Designing a nanobody against a bacterial DUF86 protein

The target was a bacterial DUF86 domain-containing protein, or possibly one domain of it.

Target sequence: MLNKELIKNKLAFIHNDLKMLSLYENCSFQDIVSDFFKHTVVERIIERIINDALDINQHIISEVREEEPPQDYKETFLALAKLEILPKNFSETIAQSVGLRNALVHNYRNLDEKRFYNSIKDCLKDYGKYCELILQYIKKQNGKSYNR

Starting nanobody sequence: EVQLVESGGGLVQPGGSLRLSCAASGRTFSLLDMAWYRQAPGKGRELVAGITPNVIAVYADSVKGRFTISRDNAKNTLYLQMNSLRPEDTAVYYCAAPDPRISTGGKSGAEAWRYWGQGTLVTVSS

Predicted starting complex, target first:
Amino acid sequence: MLNKELIKNKLAFIHNDLKMLSLYENCSFQDIVSDFFKHTVVERIIERIINDALDINQHIISEVREEEPPQDYKETFLALAKLEILPKNFSETIAQSVGLRNALVHNYRNLDEKRFYNSIKDCLKDYGKYCELILQYIKKQNGKSYNR
Amino acid sequence: EVQLVESGGGLVQPGGSLRLSCAASGRTFSLLDMAWYRQAPGKGRELVAGITPNVIAVYADSVKGRFTISRDNAKNTLYLQMNSLRPEDTAVYYCAAPDPRISTGGKSGAEAWRYWGQGTLVTVSS
Repeated sequence: MLNKELIKNKLAFIHNDLKMLSLYENCSFQDIVSDFFKHTVVERIIERIINDALDINQHIISEVREEEPPQDYKETFLALAKLEILPKNFSETIAQSVGLRNALVHNYRNLDEKRFYNSIKDCLKDYGKYCELILQYIKKQNGKSYNR
Repeated sequence: EVQLVESGGGLVQPGGSLRLSCAASGRTFSLLDMAWYRQAPGKGRELVAGITPNVIAVYADSVKGRFTISRDNAKNTLYLQMNSLRPEDTAVYYCAAPDPRISTGGKSGAEAWRYWGQGTLVTVSS
């Protein structure tokens, strides 16, 4: 069954990483792209946020649908929409961040810097909403459990 | 007002190891990014490694896989474990911290760091 403690722990990690990412929200494009330390920290924060969300997605799909999670990471977000955990339009939007995550993992220096820079605000918005929706889902599951 | 004091430098043979420490004064250590820089003779300071309060570590390409940055917030201490040392690692090593009251925007590179220690010399030689 759902491991709610695992999900809550990963949501706490995402929340802390969103707080960290917010420190870069008002940096200019040039501040980010010209500073190796800032650029790398933002890359790692975004990657870590997305990986923690993917772990949550895969756990929910595995336990709720009793099916193997999709191999395509984007499809994990779409599967949560089919389960009515995420709104369909939101799931399609946030799934786009998987492309960014893949570029960060595989791309040593061929990253689209403008897309990367714009992702700071996009990730703050989208993963803030993601965490709220997952928490709402968990609270709904607690209310359905009447085991004493 | 952060004071930083490095230690652990010395003479070591190629392939050897050293562990640098940076003792920080002040109650904001746990809230600060911290970094190790190094400066070889006749060269500018270059970033070696950095670490955030939530323990994201960043490494220069020349040291990845050989060096490990870490922090102990209870002891207000920053560490650099240096393994597989090479002659080109010979430098004065500095720890650095930003001004906790200043945004990270608008400054880059070594200029983003307000507080510096006096440095500790690492010499890698046969």

The site was mostly helical. It combined the target's nonpolar and aromatic M20, L23, Y24, F36, F37, V41 and I45 with acidic D31 and D35 and basic K38, R44 and R48. Numbering here is sequential along each chain and follows no antibody scheme. Nothing was tested at the bench: all structures and binding effects were computed.

The first candidate, G50->D/N54->H/S108->N, was a poorer predicted binder than the start. It put an acid and a histidine into the binder's CDR2 loop and an amide into CDR3. Neither design could be placed reliably on the target, so contacts could not explain the result. The start remained the incumbent, the best design so far.

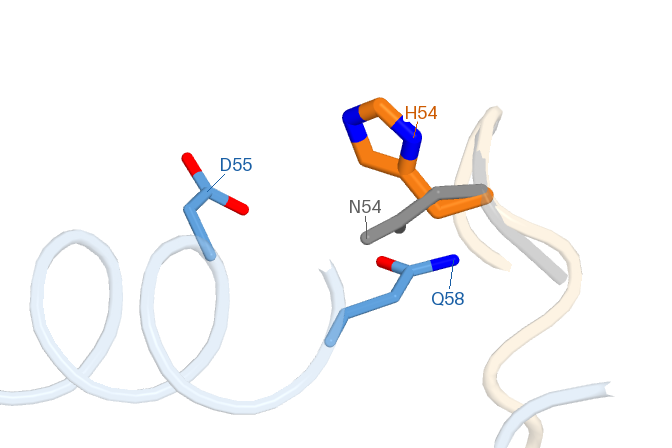
N54->H near target D55 and Q58, with the old binder laid onto the new pose, the old side chain in gray, the new in orange and target residues in blue. Dashes in these pictures mark polar contacts in a single prediction; the text goes by what most predictions agree on, which may be fewer bonds.

With L32->Y/D33->E/P98->N, predicted affinity rose sharply. A well-defined pose emerged in which E33, in CDR1, hydrogen-bonded to target Y24, lay against Y24 and F37, and formed a salt bridge with K38. Binder Y32 had no consistent contact, and N98 in CDR3 only grazed target K38. Glutamate's longer reach may have mattered, as may reshaping of the loops, but no mutation was isolated. All three were carried forward.

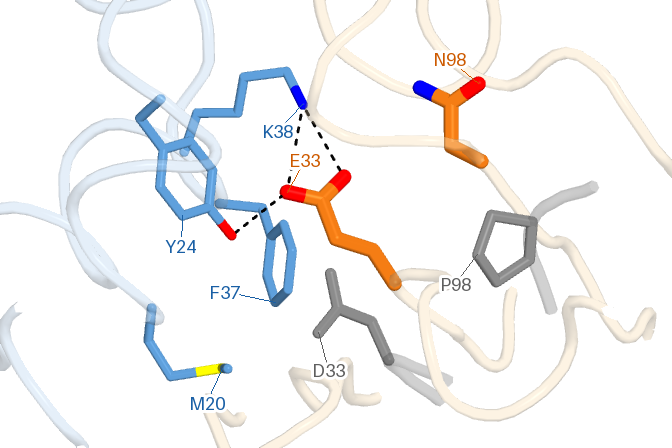
D33->E and P98->N with target M20, Y24, F37 and K38.

The candidate N54->Y/V58->Y/S103->N was predicted to bind far more weakly. In the incumbent's CDR2, N54 hydrogen-bonded to target D17 and touched M20, while V58 nestled against target F36, F37 and T40. In CDR3, S103 hydrogen-bonded to target D31. The candidate had no dependable pose, perhaps because tyrosine was too bulky for the valine's space.

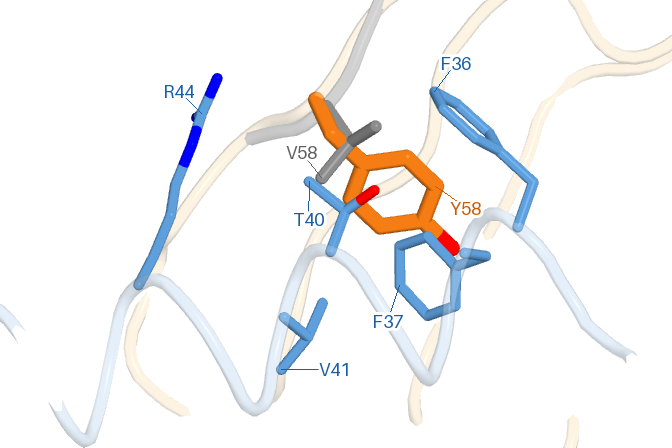
V58->Y, laid onto the earlier pose, with target F36, F37, T40, V41 and R44.

Predicted affinity fell steeply with T52->F/G106->R/K107->R. In CDR2, T52 had touched only target V41, whereas F52 also reached M20, L23 and Y24. In CDR3, however, R106 lost glycine's backbone hydrogen bonds to target D31 and S34, and R107 lost lysine's faint contacts. Binder G105 and G109 also gave up backbone bonds to target D31 and D35, respectively. The loop may have needed glycine's flexibility to lie along this acidic patch.

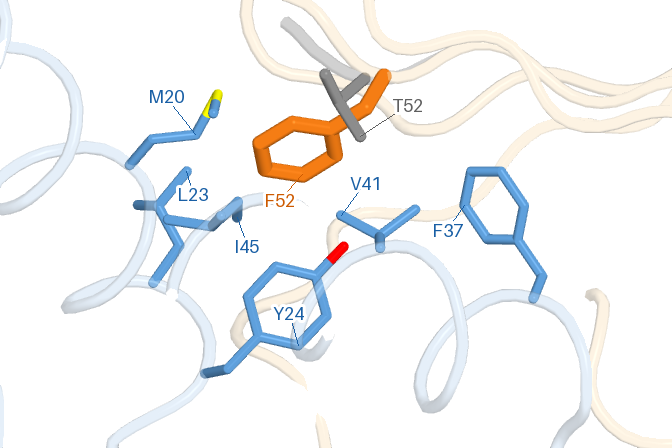
T52->F with target M20, L23, Y24, F37, V41 and I45.

Next, F29->S/T52->F/K107->R gave a better predicted binder. F52 again spread across target M20, L23, Y24 and V41, and binder L31 and I56 gained contact with target L23 and V41, respectively. Position 29 in CDR1 still had no stable contact, and R107, like the lysine, only brushed target S34 and D35. Because the preceding candidate shared two of these mutations, G106->R was its likeliest liability, while the aromatic packing plausibly helped here. This candidate became the incumbent.

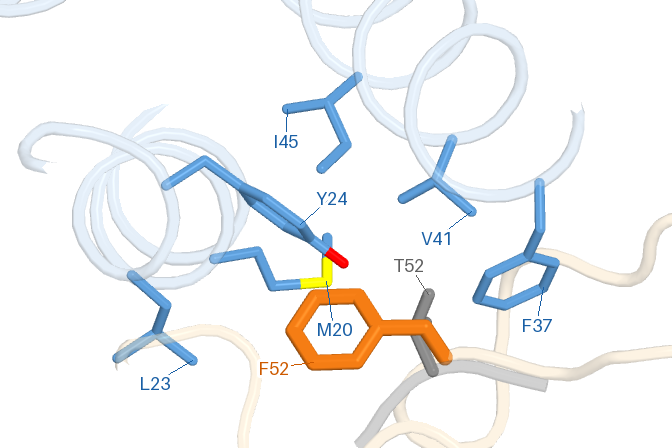
T52->F among target M20, L23, Y24, F37, V41 and I45.

For G106->R/A110->V/A112->S, all in CDR3, predicted binding was much weaker. The complex could no longer be modelled with confidence. Binder A110 had lacked a consistent partner and A112 had only skimmed target D35, so suspicion fell mainly on replacing G106, whose backbone had bonded to target D31 and S34.

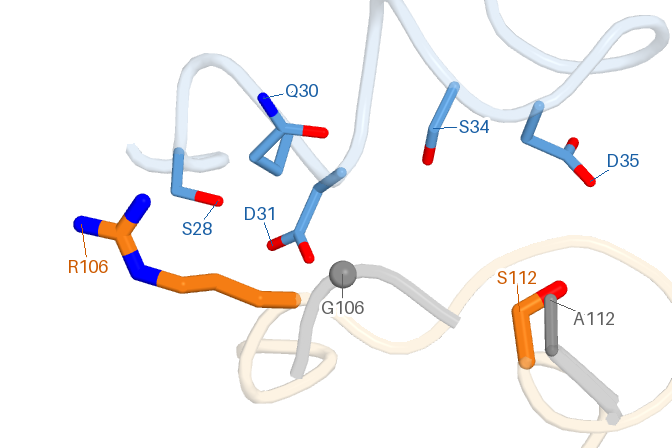
G106->R and A112->S, laid onto the earlier pose, with target S28, Q30, D31, S34 and D35.

The mutations L31->D/F52->D/P53->D produced a far poorer predicted binder. L31 in CDR1 had rested on target L23, P53 in CDR2 on target M20, and F52 on both as well as Y24 and V41. With the aspartates, no reliable pose remained. Burying charge against nonpolar side chains is costly, which probably made this patch a poor home for them.

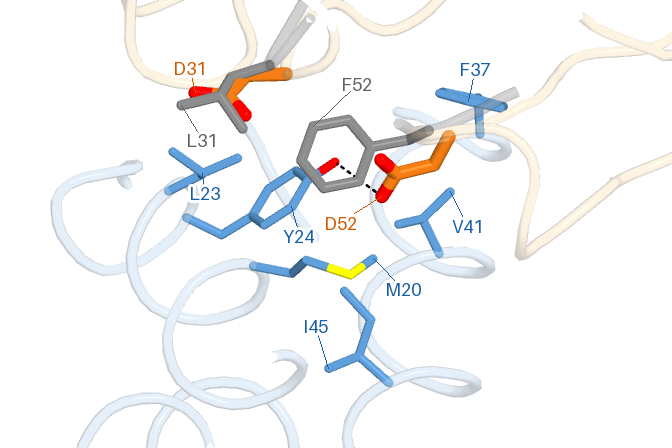
F52->D and L31->D with target M20, L23, Y24, F37, V41 and I45.

With F52->T/S103->K/T104->S, predicted affinity fell. T52 kept only the contact with target V41, which binder I56 no longer reached. In CDR3, K103 lost serine's hydrogen bond to target D31, whereas S104 preserved threonine's bonds to that residue, as their shared hydroxyl would allow. Reduced hydrophobic coverage was a plausible cause, though not an isolated one.

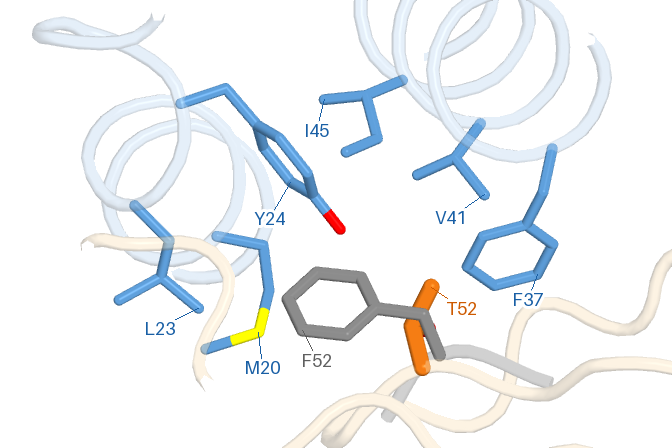
F52->T with target M20, L23, Y24, F37, V41 and I45.

Another CDR3 candidate, N98->W/G106->H/S108->D, was predicted to bind much more weakly. Previously, N98 had grazed target K38, G106 had bonded to target D31 and S34, and S108 had leaned on target D35. Now the placement was uncertain. Tryptophan's bulk, the missing glycine or a new acid beside target D35 could each have contributed.

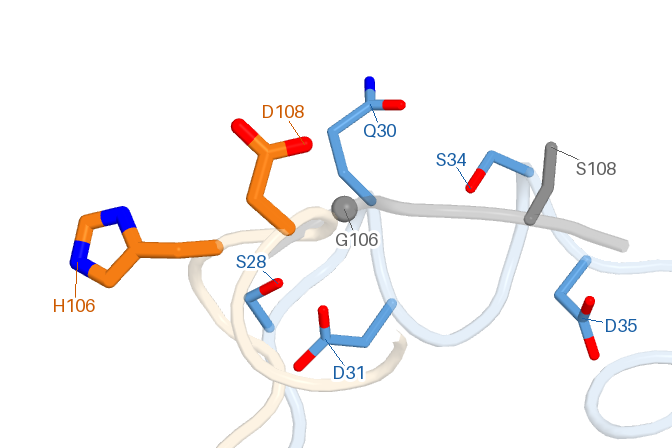
G106->H and S108->D, laid onto the earlier pose, with target S28, Q30, D31, S34 and D35.

Predicted binding was far weaker after E33->W/R101->H/S103->R. No trustworthy pose remained to support the contacts that CDR3 residues R101 and S103 had made with target L23 and D31, respectively. Tryptophan could not reproduce the salt bridge from E33 to target K38, and may have crowded target Y24 and F37, although the other mutations could have shared the blame.

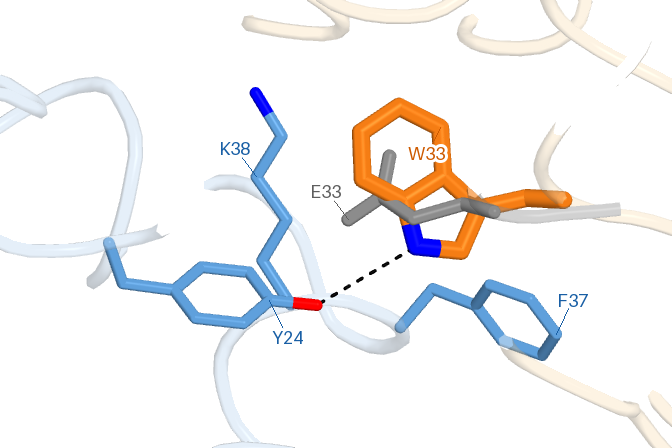
E33->W with target Y24, F37 and K38.

The pair V58->Y/S103->N made a much poorer predicted binder. As before, it left no well-defined pose, this time without N54->Y. A large ring may not have fitted where the compact V58 met target F36, F37 and T40, but its effect was not separated from that of replacing S103 beside target D31.

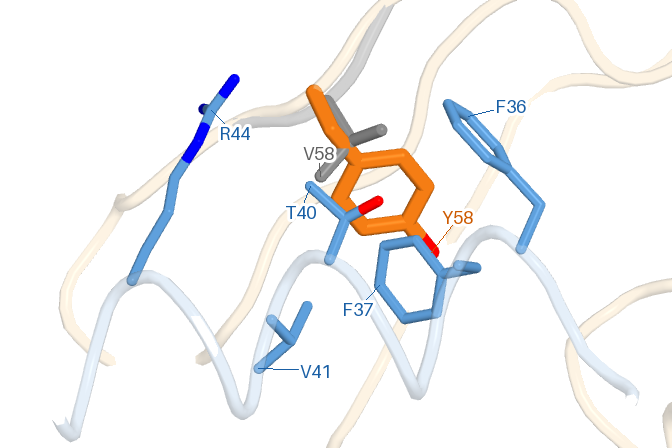
V58->Y, overlaid on the earlier pose, beside target F36, F37, T40, V41 and R44.

Predicted affinity fell with F52->T/N98->M/R107->K. The pose shifted, T52 touched only target V41, and binder L31 and I56 lost their contacts with target L23 and V41, respectively. Positions 98 and 107 in CDR3 were marginal to the interface both before and after, so removal of the phenyl ring seemed the simplest explanation.

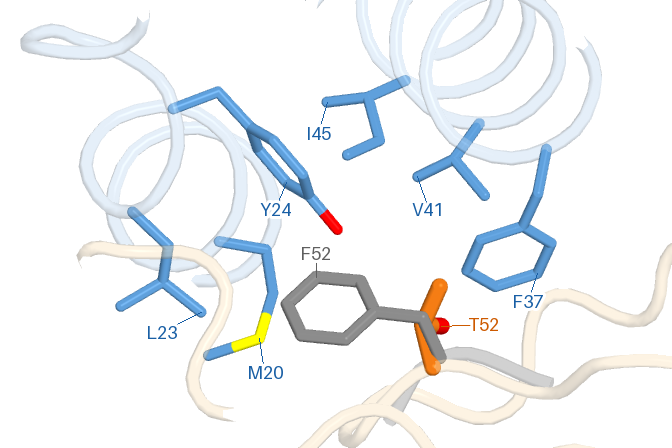
F52->T beside target M20, L23, Y24, F37, V41 and I45.

The candidate P53->L/S103->K was predicted to bind more tightly. In CDR2, L53 lay against target M20 as proline had, and V55 joined it there. Binder Y32 took over from L31 on target L23, and S108 gained contact with target S34. K103 only brushed target N26 and D31, so serine's hydrogen bond appeared dispensable. Replacing the rigid proline may have let CDR2 settle around the methionine, but neither mutation was tried alone. Both entered the incumbent.

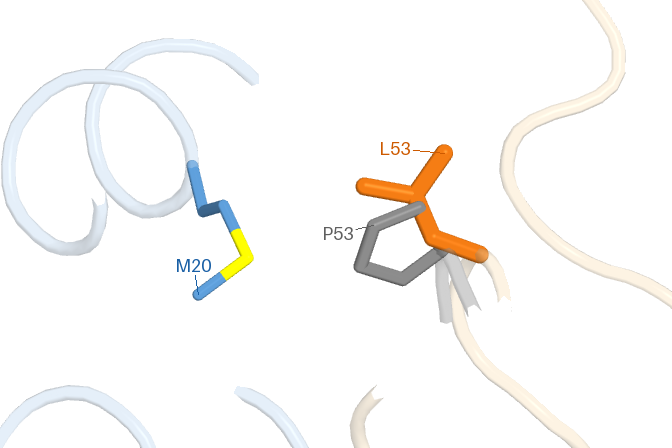
P53->L with target M20.

With F52->T/G106->R/W113->Y, predicted binding was far weaker. T52 touched target F37 and V41 but no longer M20, L23 or Y24. R106 lost glycine's backbone bonds, and its neighbours T104 and G105 each lost hydrogen bonding to target D31. Also in CDR3, the smaller Y113 scarcely reached target F37, where tryptophan had packed. Both nonpolar and polar losses probably counted.

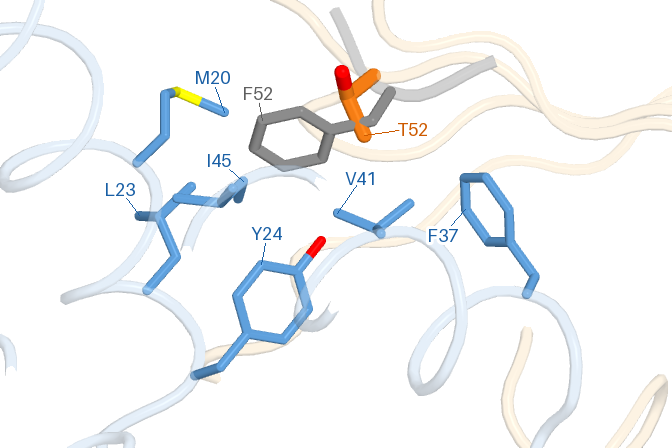
F52->T near target M20, L23, Y24, F37, V41 and I45.

The mutations I56->R/G106->N gave a poorer predicted binder. In CDR2, I56 had packed against target V41, R44 and I45. R56 made a backbone hydrogen bond to target R44 but brought like charges close together. N106 merely grazed target Q30, and CDR3 lost backbone bonds to target D31, S34 and D35. New contacts, including F52 with target I45 and a hydrogen bond from N54 to target R48, apparently did not compensate.

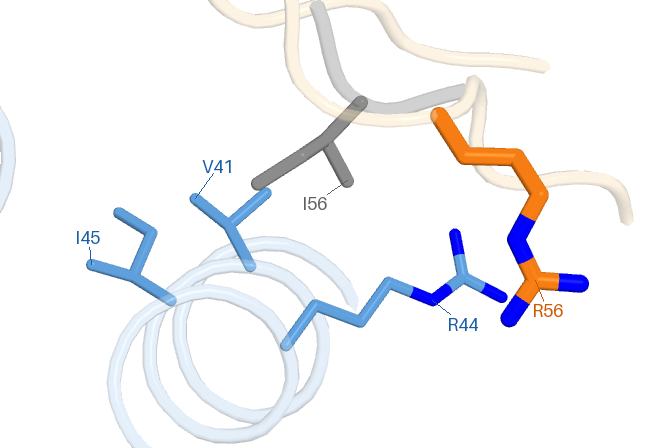
I56->R with target V41, R44 and I45.

The best design overall therefore carried F29->S/L32->Y/D33->E/T52->F/P53->L/P98->N/S103->K/K107->R. It was a far better predicted binder than the start, with a confidently modelled interface.

Final sequence: EVQLVESGGGLVQPGGSLRLSCAASGRTSSLYEMAWYRQAPGKGRELVAGIFLNVIAVYADSVKGRFTISRDNAKNTLYLQMNSLRPEDTAVYYCAANDPRIKTGGRSGAEAWRYWGQGTLVTVSS

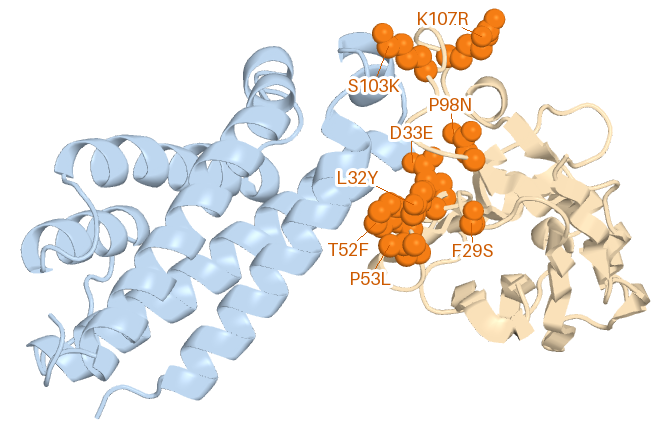
The final complex, with the target in pale blue, the binder in pale orange and side chains that differ from the start as orange spheres.

For this target, the predictions favored nonpolar coverage of the helical surface. That meant an aromatic ring at binder position 52 over target M20, L23, Y24 and V41, flanked by the binder's aliphatic L53, V55 and I56. It also meant a compact V58 against target F36 and F37, and a broad W113 on target F37. Glutamate at binder position 33 suited target Y24 and K38. Along target D31, S34 and D35, the favored CDR3 offered a hydroxyl at 104 and the backbones of G105, G106 and G109.

Because mutations always came in groups, the cautions remained inferences. The predictions argued against replacing binder G106, shrinking F52, adding bulky rings at 33 or 58, and putting charge at binder positions 52, 53 or 56, which faced the target's hydrophobic patch.